Nanobody variants against the protein component of a Bacteroidia ribonuclease P

The nanobody covered a patch of the Bacteroidia ribonuclease P protein component made of largely hydrophobic strands, a helix phenylalanine and loops rich in arginine and lysine. All structures were generated by a model, and effects on binding were predicted from them, not measured.

Target sequence: MKQRAFTFGKSEKLCSRKVIDKLFDRGEAFMAFPLRVQYLCDALPEDVQVQAMFSVSKRRFKRAVKRNLLKRRMREAYRLNKEPLLAVLKEKNKQAGIAFLFVSKEEMDYHSIEKAMKKAIQRLINEVQGL

Starting nanobody, numbered sequentially along the chain: QLQLQESGPGLVKPSETLSLTCTVSGGSVSSGIYYWSWIRQPPGKGLEWIGHIFAAELPDYNPSLKNRVTISVDTSKNQFSLKLSSVTAADTAVYYCARESFFSDGEDSRGQGTLVTVSS

The two are predicted to dock like this:
Amino acid sequence: MKQRAFTFGKSEKLCSRKVIDKLFDRGEAFMAFPLRVQYLCDALPEDVQVQAMFSVSKRRFKRAVKRNLLKRRMREAYRLNKEPLLAVLKEKNKQAGIAFLFVSKEEMDYHSIEKAMKKAIQRLINEVQGL
Amino acid sequence: QLQLQESGPGLVKPSETLSLTCTVSGGSVSSGIYYWSWIRQPPGKGLEWIGHIFAAELPDYNPSLKNRVTISVDTSKNQFSLKLSSVTAADTAVYYCARESFFSDGEDSRGQGTLVTVSS
């Protein structure tokens, strides 16, 4: 019935080229360093409140193992902290596509990334509540 | 089609500030996925990265030039700019503006370049 606590399933992954293109064309953005957060409240192709993607610059991090580590840290931080955001979106009957871009030159540990993710999610909650 | 056009003075006196502008057409300087870069090539030498600005918001500069460089964006004119202060003859070069995606490695577009000569 409620399968969202601490999960991040395939339907929650932002993969649709159409949704991604619209997100970066029309979406809004803010910084919660080291995260740049791009978001757009719009219909999604799945019955979920959010589809999210996590990206790390190939320019900054040439080795795939480093990029995958940072992506995993961002994804885990989101997975553990997303539920209040999902609840607000559900209450407002809204969906959102969200991209979390890691923009630091330096690798960062999980604690630092989670701290930024919590700030990003609170900012997103505030933006959605003002709709 | 994306086009990048450098403009600015071709001659700058020593100790003054070199100022160049890149006008972007067929795309937006405020796009959230692009680095907007300045690159130069001194006569007879290789390309040197000067710096970039990501998403109109996050500048980053070559450490060897860091205290003399400012890169900025004018979203109303769809332009980004280079200021290089305290120039010397060593700053004589062809200057290029370029775009690079956050998701790829390497530039995907470059302007035609503009020669800037530092001379009395």

Variant 1 was Ile33Ala+Leu58Pro. In the starting nanobody, Ile33 in CDR1 rested on target Phe24, and Leu58 in CDR2 lay against target Met31 and Val103. The pair was predicted to diminish binding greatly. No reliable pose emerged, so contacts could not explain the loss.

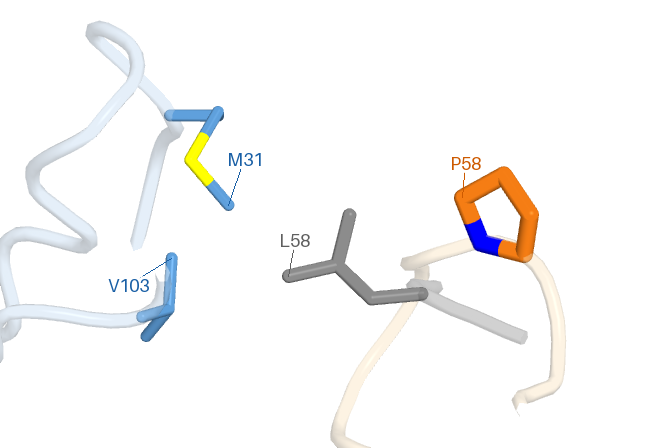
Leu58Pro beside target Met31 and Val103, with the old side chain in gray, the new one in orange and target residues in blue. Only one of the repeated predictions is pictured each time, with dashes for its possible hydrogen bonds; the text follows the consensus of the predictions, so the two can differ.

Variant 2, Ile33Ala+Asp105Gly, shortened the side chain on target Phe24 and removed a CDR3 aspartate that formed a salt bridge with target Lys62. It came out ahead in the prediction and became the best design so far. Ala33 still reached Phe24, Gly105 grazed target Lys58 and Arg59, and binder Trp49 gained contact with Arg59. A methyl group may have been enough at Phe24, or glycine may have let CDR3 settle more comfortably, but neither mutation was tested alone.

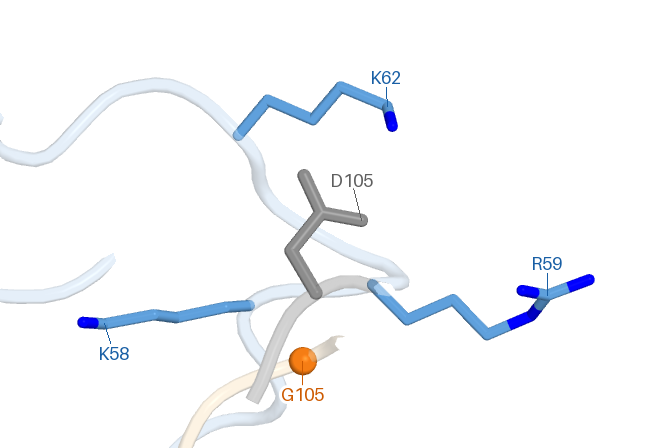
Asp105Gly with target Lys58, Arg59 and Lys62.

Variant 3, Ala55Ser+Leu58Pro, altered CDR2 where Ala55 touched target Arg36 and Leu58 covered target Met31 and Val103. The prediction put it far behind variant 2. The nanobody could not be placed with confidence, as in variant 1, which cast suspicion on the shared proline.

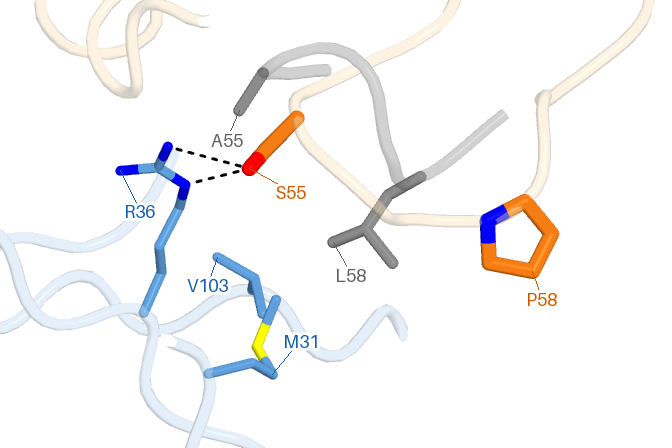
Ala55Ser+Leu58Pro with target Met31, Arg36 and Val103.

Variant 4 was Ser31Asn+Glu100Ser. Ser31 in CDR1 only brushed target Phe24, while Glu100 in CDR3 formed a salt bridge with target Arg59. The change was predicted to boost binding, and both mutations joined those of variant 2 in the best design so far. Asn31 remained peripheral, whereas Ser100 lay against Arg59 and hydrogen-bonded to it. Binder Tyr35 also packed against that arginine, and Trp49 lost its contact. The small hydroxyl side chain perhaps left Arg59 more room while still offering a polar partner, though Asn31 could have contributed.

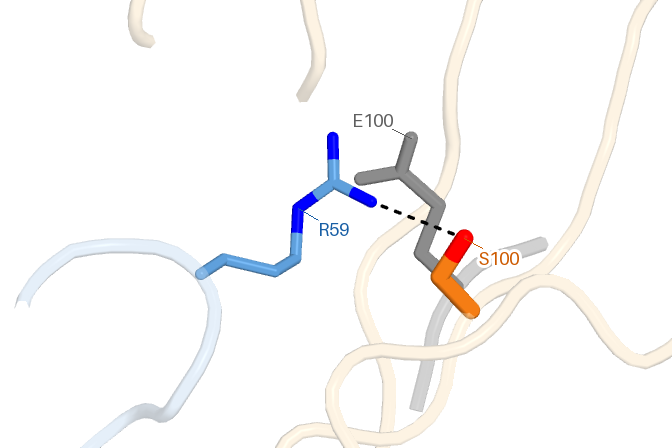
Glu100Ser with target Arg59.

Variant 5, Ala56Leu+Glu57Val, changed neighbors in CDR2. Ala56 had no stable partner, and Glu57 made a salt bridge with target Arg36. This variant came out behind variant 4 in the prediction. Neither new side chain held a steady contact, and binder Phe54 lost its packing against Arg36. Removing the arginine's charge partner was a likely cost.

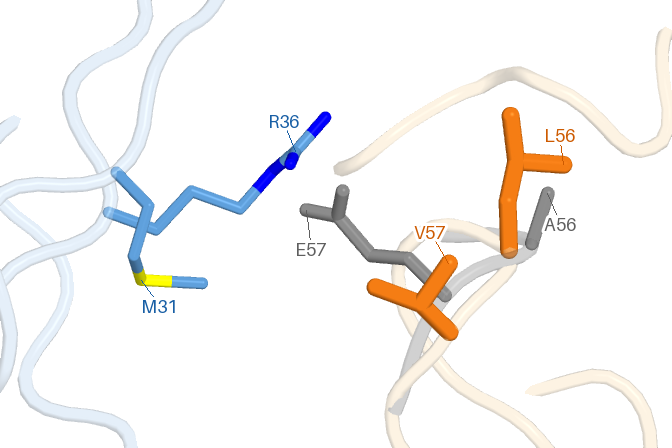
Ala56Leu+Glu57Val with target Met31 and Arg36.

In variant 6, Ala55Ser+Ala56Leu replaced the alanine against target Arg36 and its unengaged neighbor. Predicted binding diminished. Ser55 kept the packing and added a hydrogen bond to Arg36, but the salt bridge from binder Glu57 disappeared. The hydroxyl may have been a poor substitute for that carboxylate, or Leu56, shared with variant 5, may have disturbed the loop.

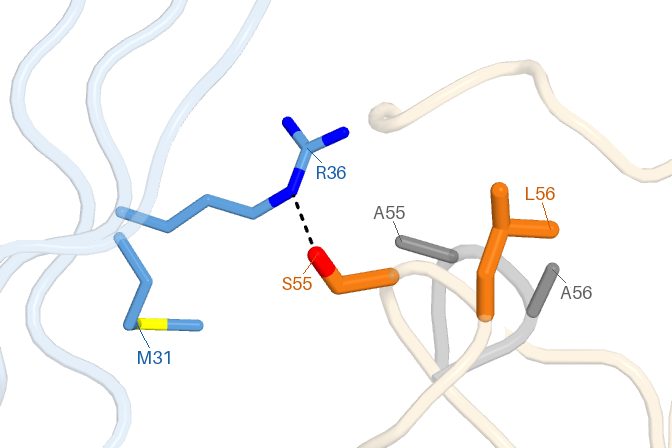
Ala55Ser+Ala56Leu with target Met31 and Arg36.

Variant 7 was Phe54Gln+Gly106Glu. The CDR2 ring of Phe54 lay against target Arg36 and Val103, while Gly106 in CDR3 made no lasting contact. The pair fell behind in the prediction. Gln54 only skimmed target Leu101 and Val103, and Glu106 found no partner. A flexible amide probably could not replace a flat aromatic face, although losing the glycine might also have mattered.

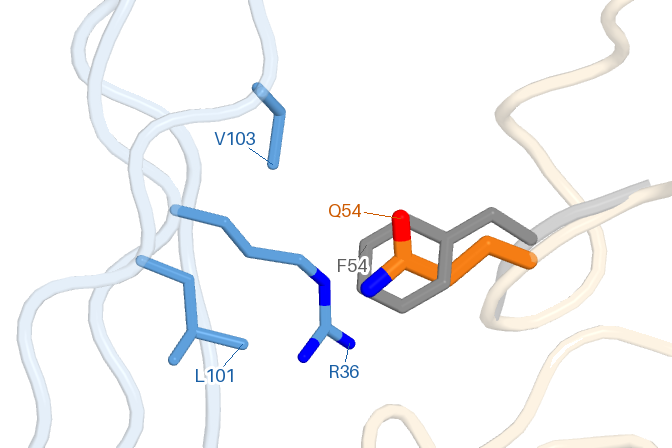
Phe54Gln with target Arg36, Leu101 and Val103.

Variant 8, Ala56Leu+Leu58Pro, enlarged the unengaged CDR2 alanine and replaced the leucine on target Met31 and Val103. It was predicted to diminish binding sharply. Neither new residue touched the target consistently. Proline lacks leucine's reach and restricts the backbone, so it plausibly left this hydrophobic patch uncovered.

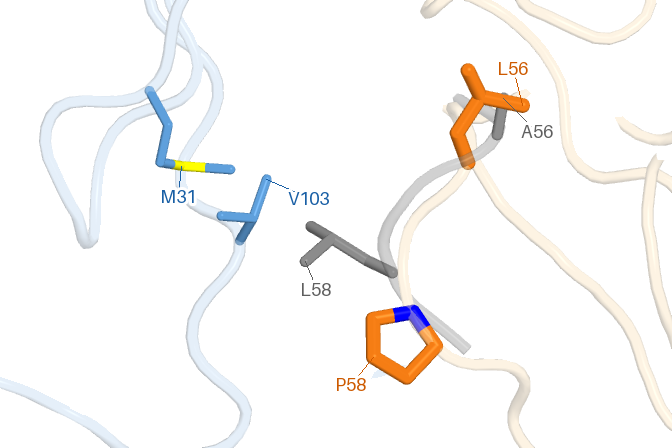
Ala56Leu+Leu58Pro with target Met31 and Val103.

Variant 9 was Asp60Gln+Phe102Tyr. Asp60 in CDR2 formed a salt bridge with target Lys105, and the binder's Phe102 in CDR3 sat on target Ser55, Val56, Ser57 and Leu101. In the prediction it came out far behind. Tyr102 kept that packing and hydrogen-bonded to the backbone of target Ser55, Ser57 and Phe102. Gln60 traded the salt bridge for a hydrogen bond to target Arg60, and binder Ser100 lost its hydrogen bond to target Arg59. The new bonds apparently did not repay the lost charge pairing or the cost of accommodating a hydroxyl.

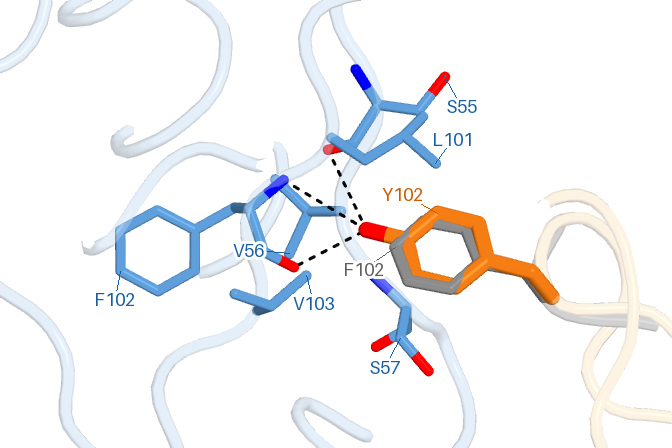
Binder Phe102Tyr with target Ser55, Val56, Ser57, Leu101, Phe102 and Val103.

Variant 10, Ala55Val+Ser104Tyr, added bulk where Ala55 met target Arg36 and where Ser104 in CDR3 lightly touched target Lys58. Binding was predicted to diminish. Val55 still met Arg36 and Tyr104 stayed marginal, but binder Glu57 lost its bridge to Arg36 and binder Tyr35 its packing against target Arg59. The larger side chains may have displaced neighboring contacts.

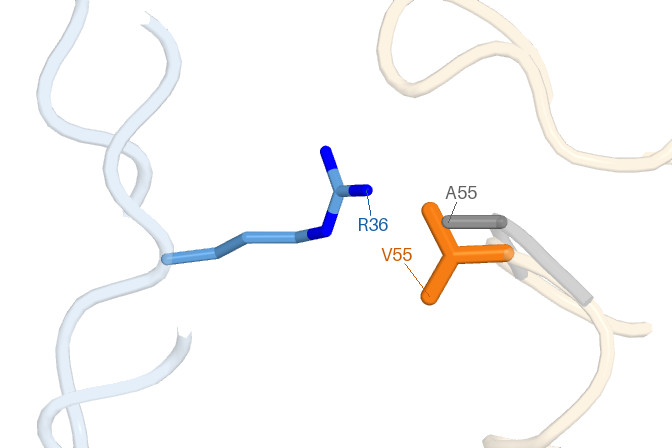
Ala55Val with target Arg36.

Variant 11, Asp60Gln+Ser104Tyr, changed the aspartate paired with target Lys105 and the serine near target Lys58. The prediction placed it far behind variant 4. Gln60 scarcely reached target Arg60, and Tyr104 only brushed Lys58. Both variants carrying Asp60Gln suffered large losses, which pointed to the negative charge at position 60 without isolating it.

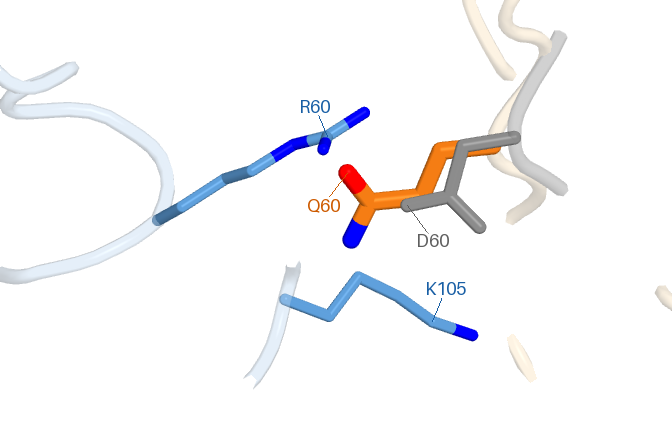
Asp60Gln with target Arg60 and Lys105.

Variant 12 was Gly32Met+Phe102Leu. Gly32 in CDR1 made glancing contact with target Phe24, Arg36 and Leu101, and binder Phe102 covered target Ser55 through Ser57 and Leu101. Predicted binding diminished greatly. With no dependable pose, the cause remained uncertain. Methionine might have crowded a tight space, or leucine might have covered less surface than the ring.

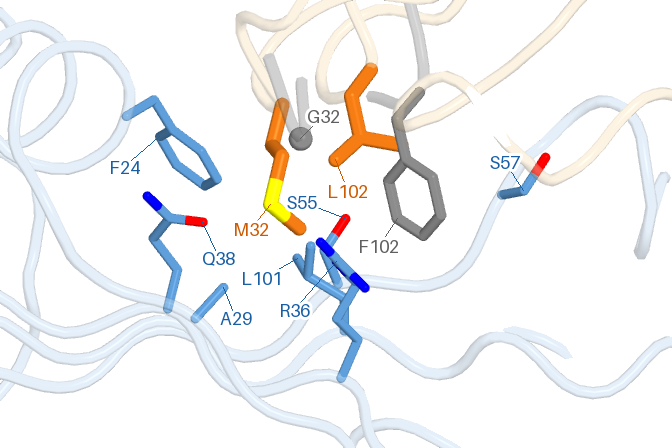
Gly32Met+Phe102Leu with target Phe24, Ala29, Arg36, Gln38, Ser55, Ser57 and Leu101.

Variant 13, Ala33Ile+Gly105Asp, restored the starting residues where Ala33 touched target Phe24 and Gly105 grazed target Lys58 and Arg59. It came out far behind in the prediction. Ile33 packed against Phe24, but Asp105 only skirted target Lys58, Arg59 and Lys62, without its original salt bridge. Binder His52 gained a hydrogen bond to target Arg60, and the Phe102 residues of both chains met. Binder Glu57 packed against target Met31 and gave up its bridge to Arg36. The result agreed with variant 2 and suggested that the smaller pair allowed a better overall fit.

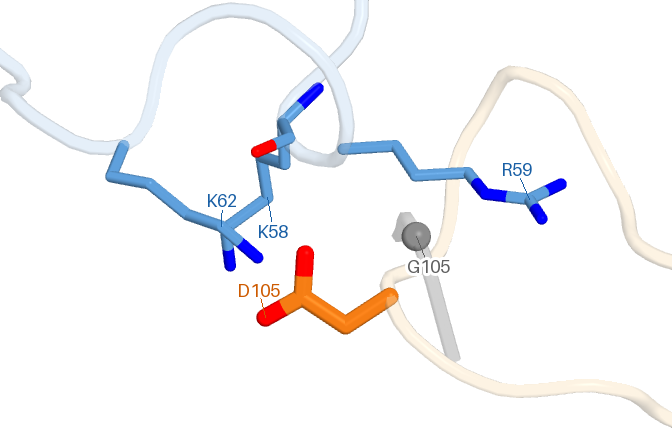
Gly105Asp with target Lys58, Arg59 and Lys62.

Variant 14, Leu58Pro+Ser100Gly, replaced the leucine on target Met31 and Val103 and the serine hydrogen-bonded to target Arg59. It was predicted to diminish binding by a wide margin. Pro58 made a backbone hydrogen bond to target Arg60 in place of the hydrophobic packing, and Gly100 hardly touched Arg59. Binder Ser37 and the Gly105 backbone picked up hydrogen bonds to Arg59, while Glu57 lost its bridge to target Arg36. The proline was again a likely cause, possibly compounded by the missing serine.

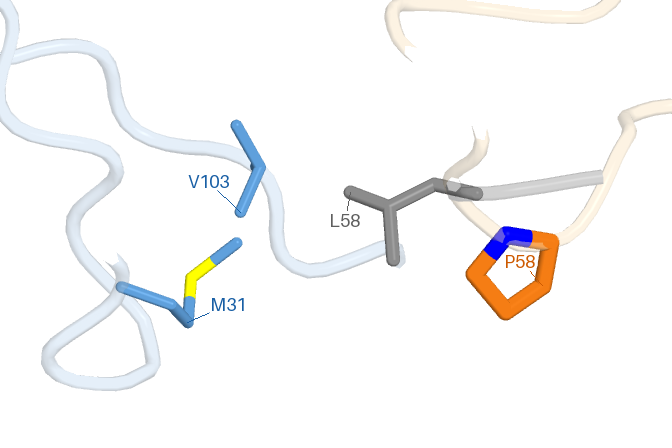
Leu58Pro with target Met31 and Val103.

Variant 15, Glu57Val+Gly106Glu, removed the glutamate paired with target Arg36 and placed another at a CDR3 position with no steady contact. It came out behind in the prediction. Neither Val57 nor Glu106 engaged the target stably. Net charge was unchanged, suggesting that an acid helped only where it could reach a basic partner.

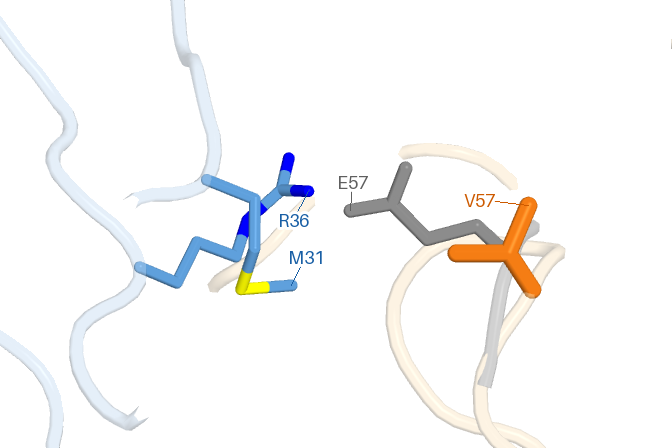
Glu57Val with target Met31 and Arg36.

The best design overall was variant 4, which carried Ser31Asn+Ile33Ala+Glu100Ser+Asp105Gly. It came out far ahead of the starting nanobody in the prediction, with moderate confidence in its modelled interface.

Final sequence: QLQLQESGPGLVKPSETLSLTCTVSGGSVSNGAYYWSWIRQPPGKGLEWIGHIFAAELPDYNPSLKNRVTISVDTSKNQFSLKLSSVTAADTAVYYCARSSFFSGGEDSRGQGTLVTVSS

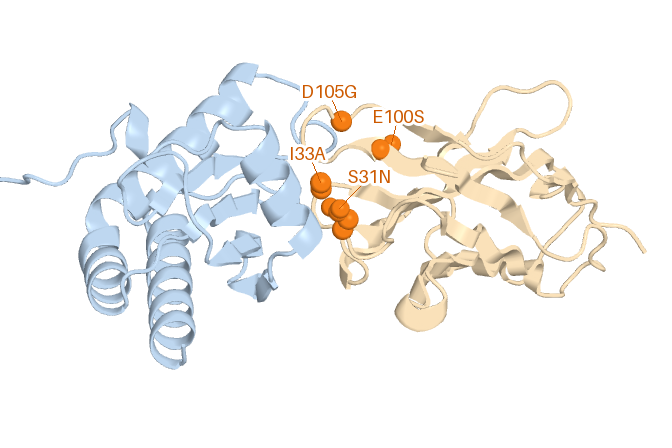
The final complex, with the target in pale blue, the binder in pale orange and side chains that differ from the start as orange spheres.

The predictions favored a binder with hydrophobic side chains over the target's strands and helix. Binder Phe54 lay on Arg36 and Val103, Leu58 on Met31 and Val103, and Phe102 on Ser55 through Ser57 and Leu101. Binder Phe103, never varied, covered Phe24, Met53, Ser55 and Leu101. Around this core, the predictions favored acids at binder positions 57 and 60, facing target Arg36 and Lys105, and alanine at 55. They also favored small residues at binder positions 33, 100 and 105, with Ser100 joining Tyr35 and His52 around target Arg59.

The predictions disfavored every variant with proline at binder position 58, a neutral residue at 57 or 60, leucine at 56, tyrosine at 104, glutamate at 106, or a replacement for Phe54 or Phe102. Extra hydrogen bonds did not make up for lost packing or the lost CDR2 salt bridges. Because mutations always came in pairs, these preferences at single positions remained inferences.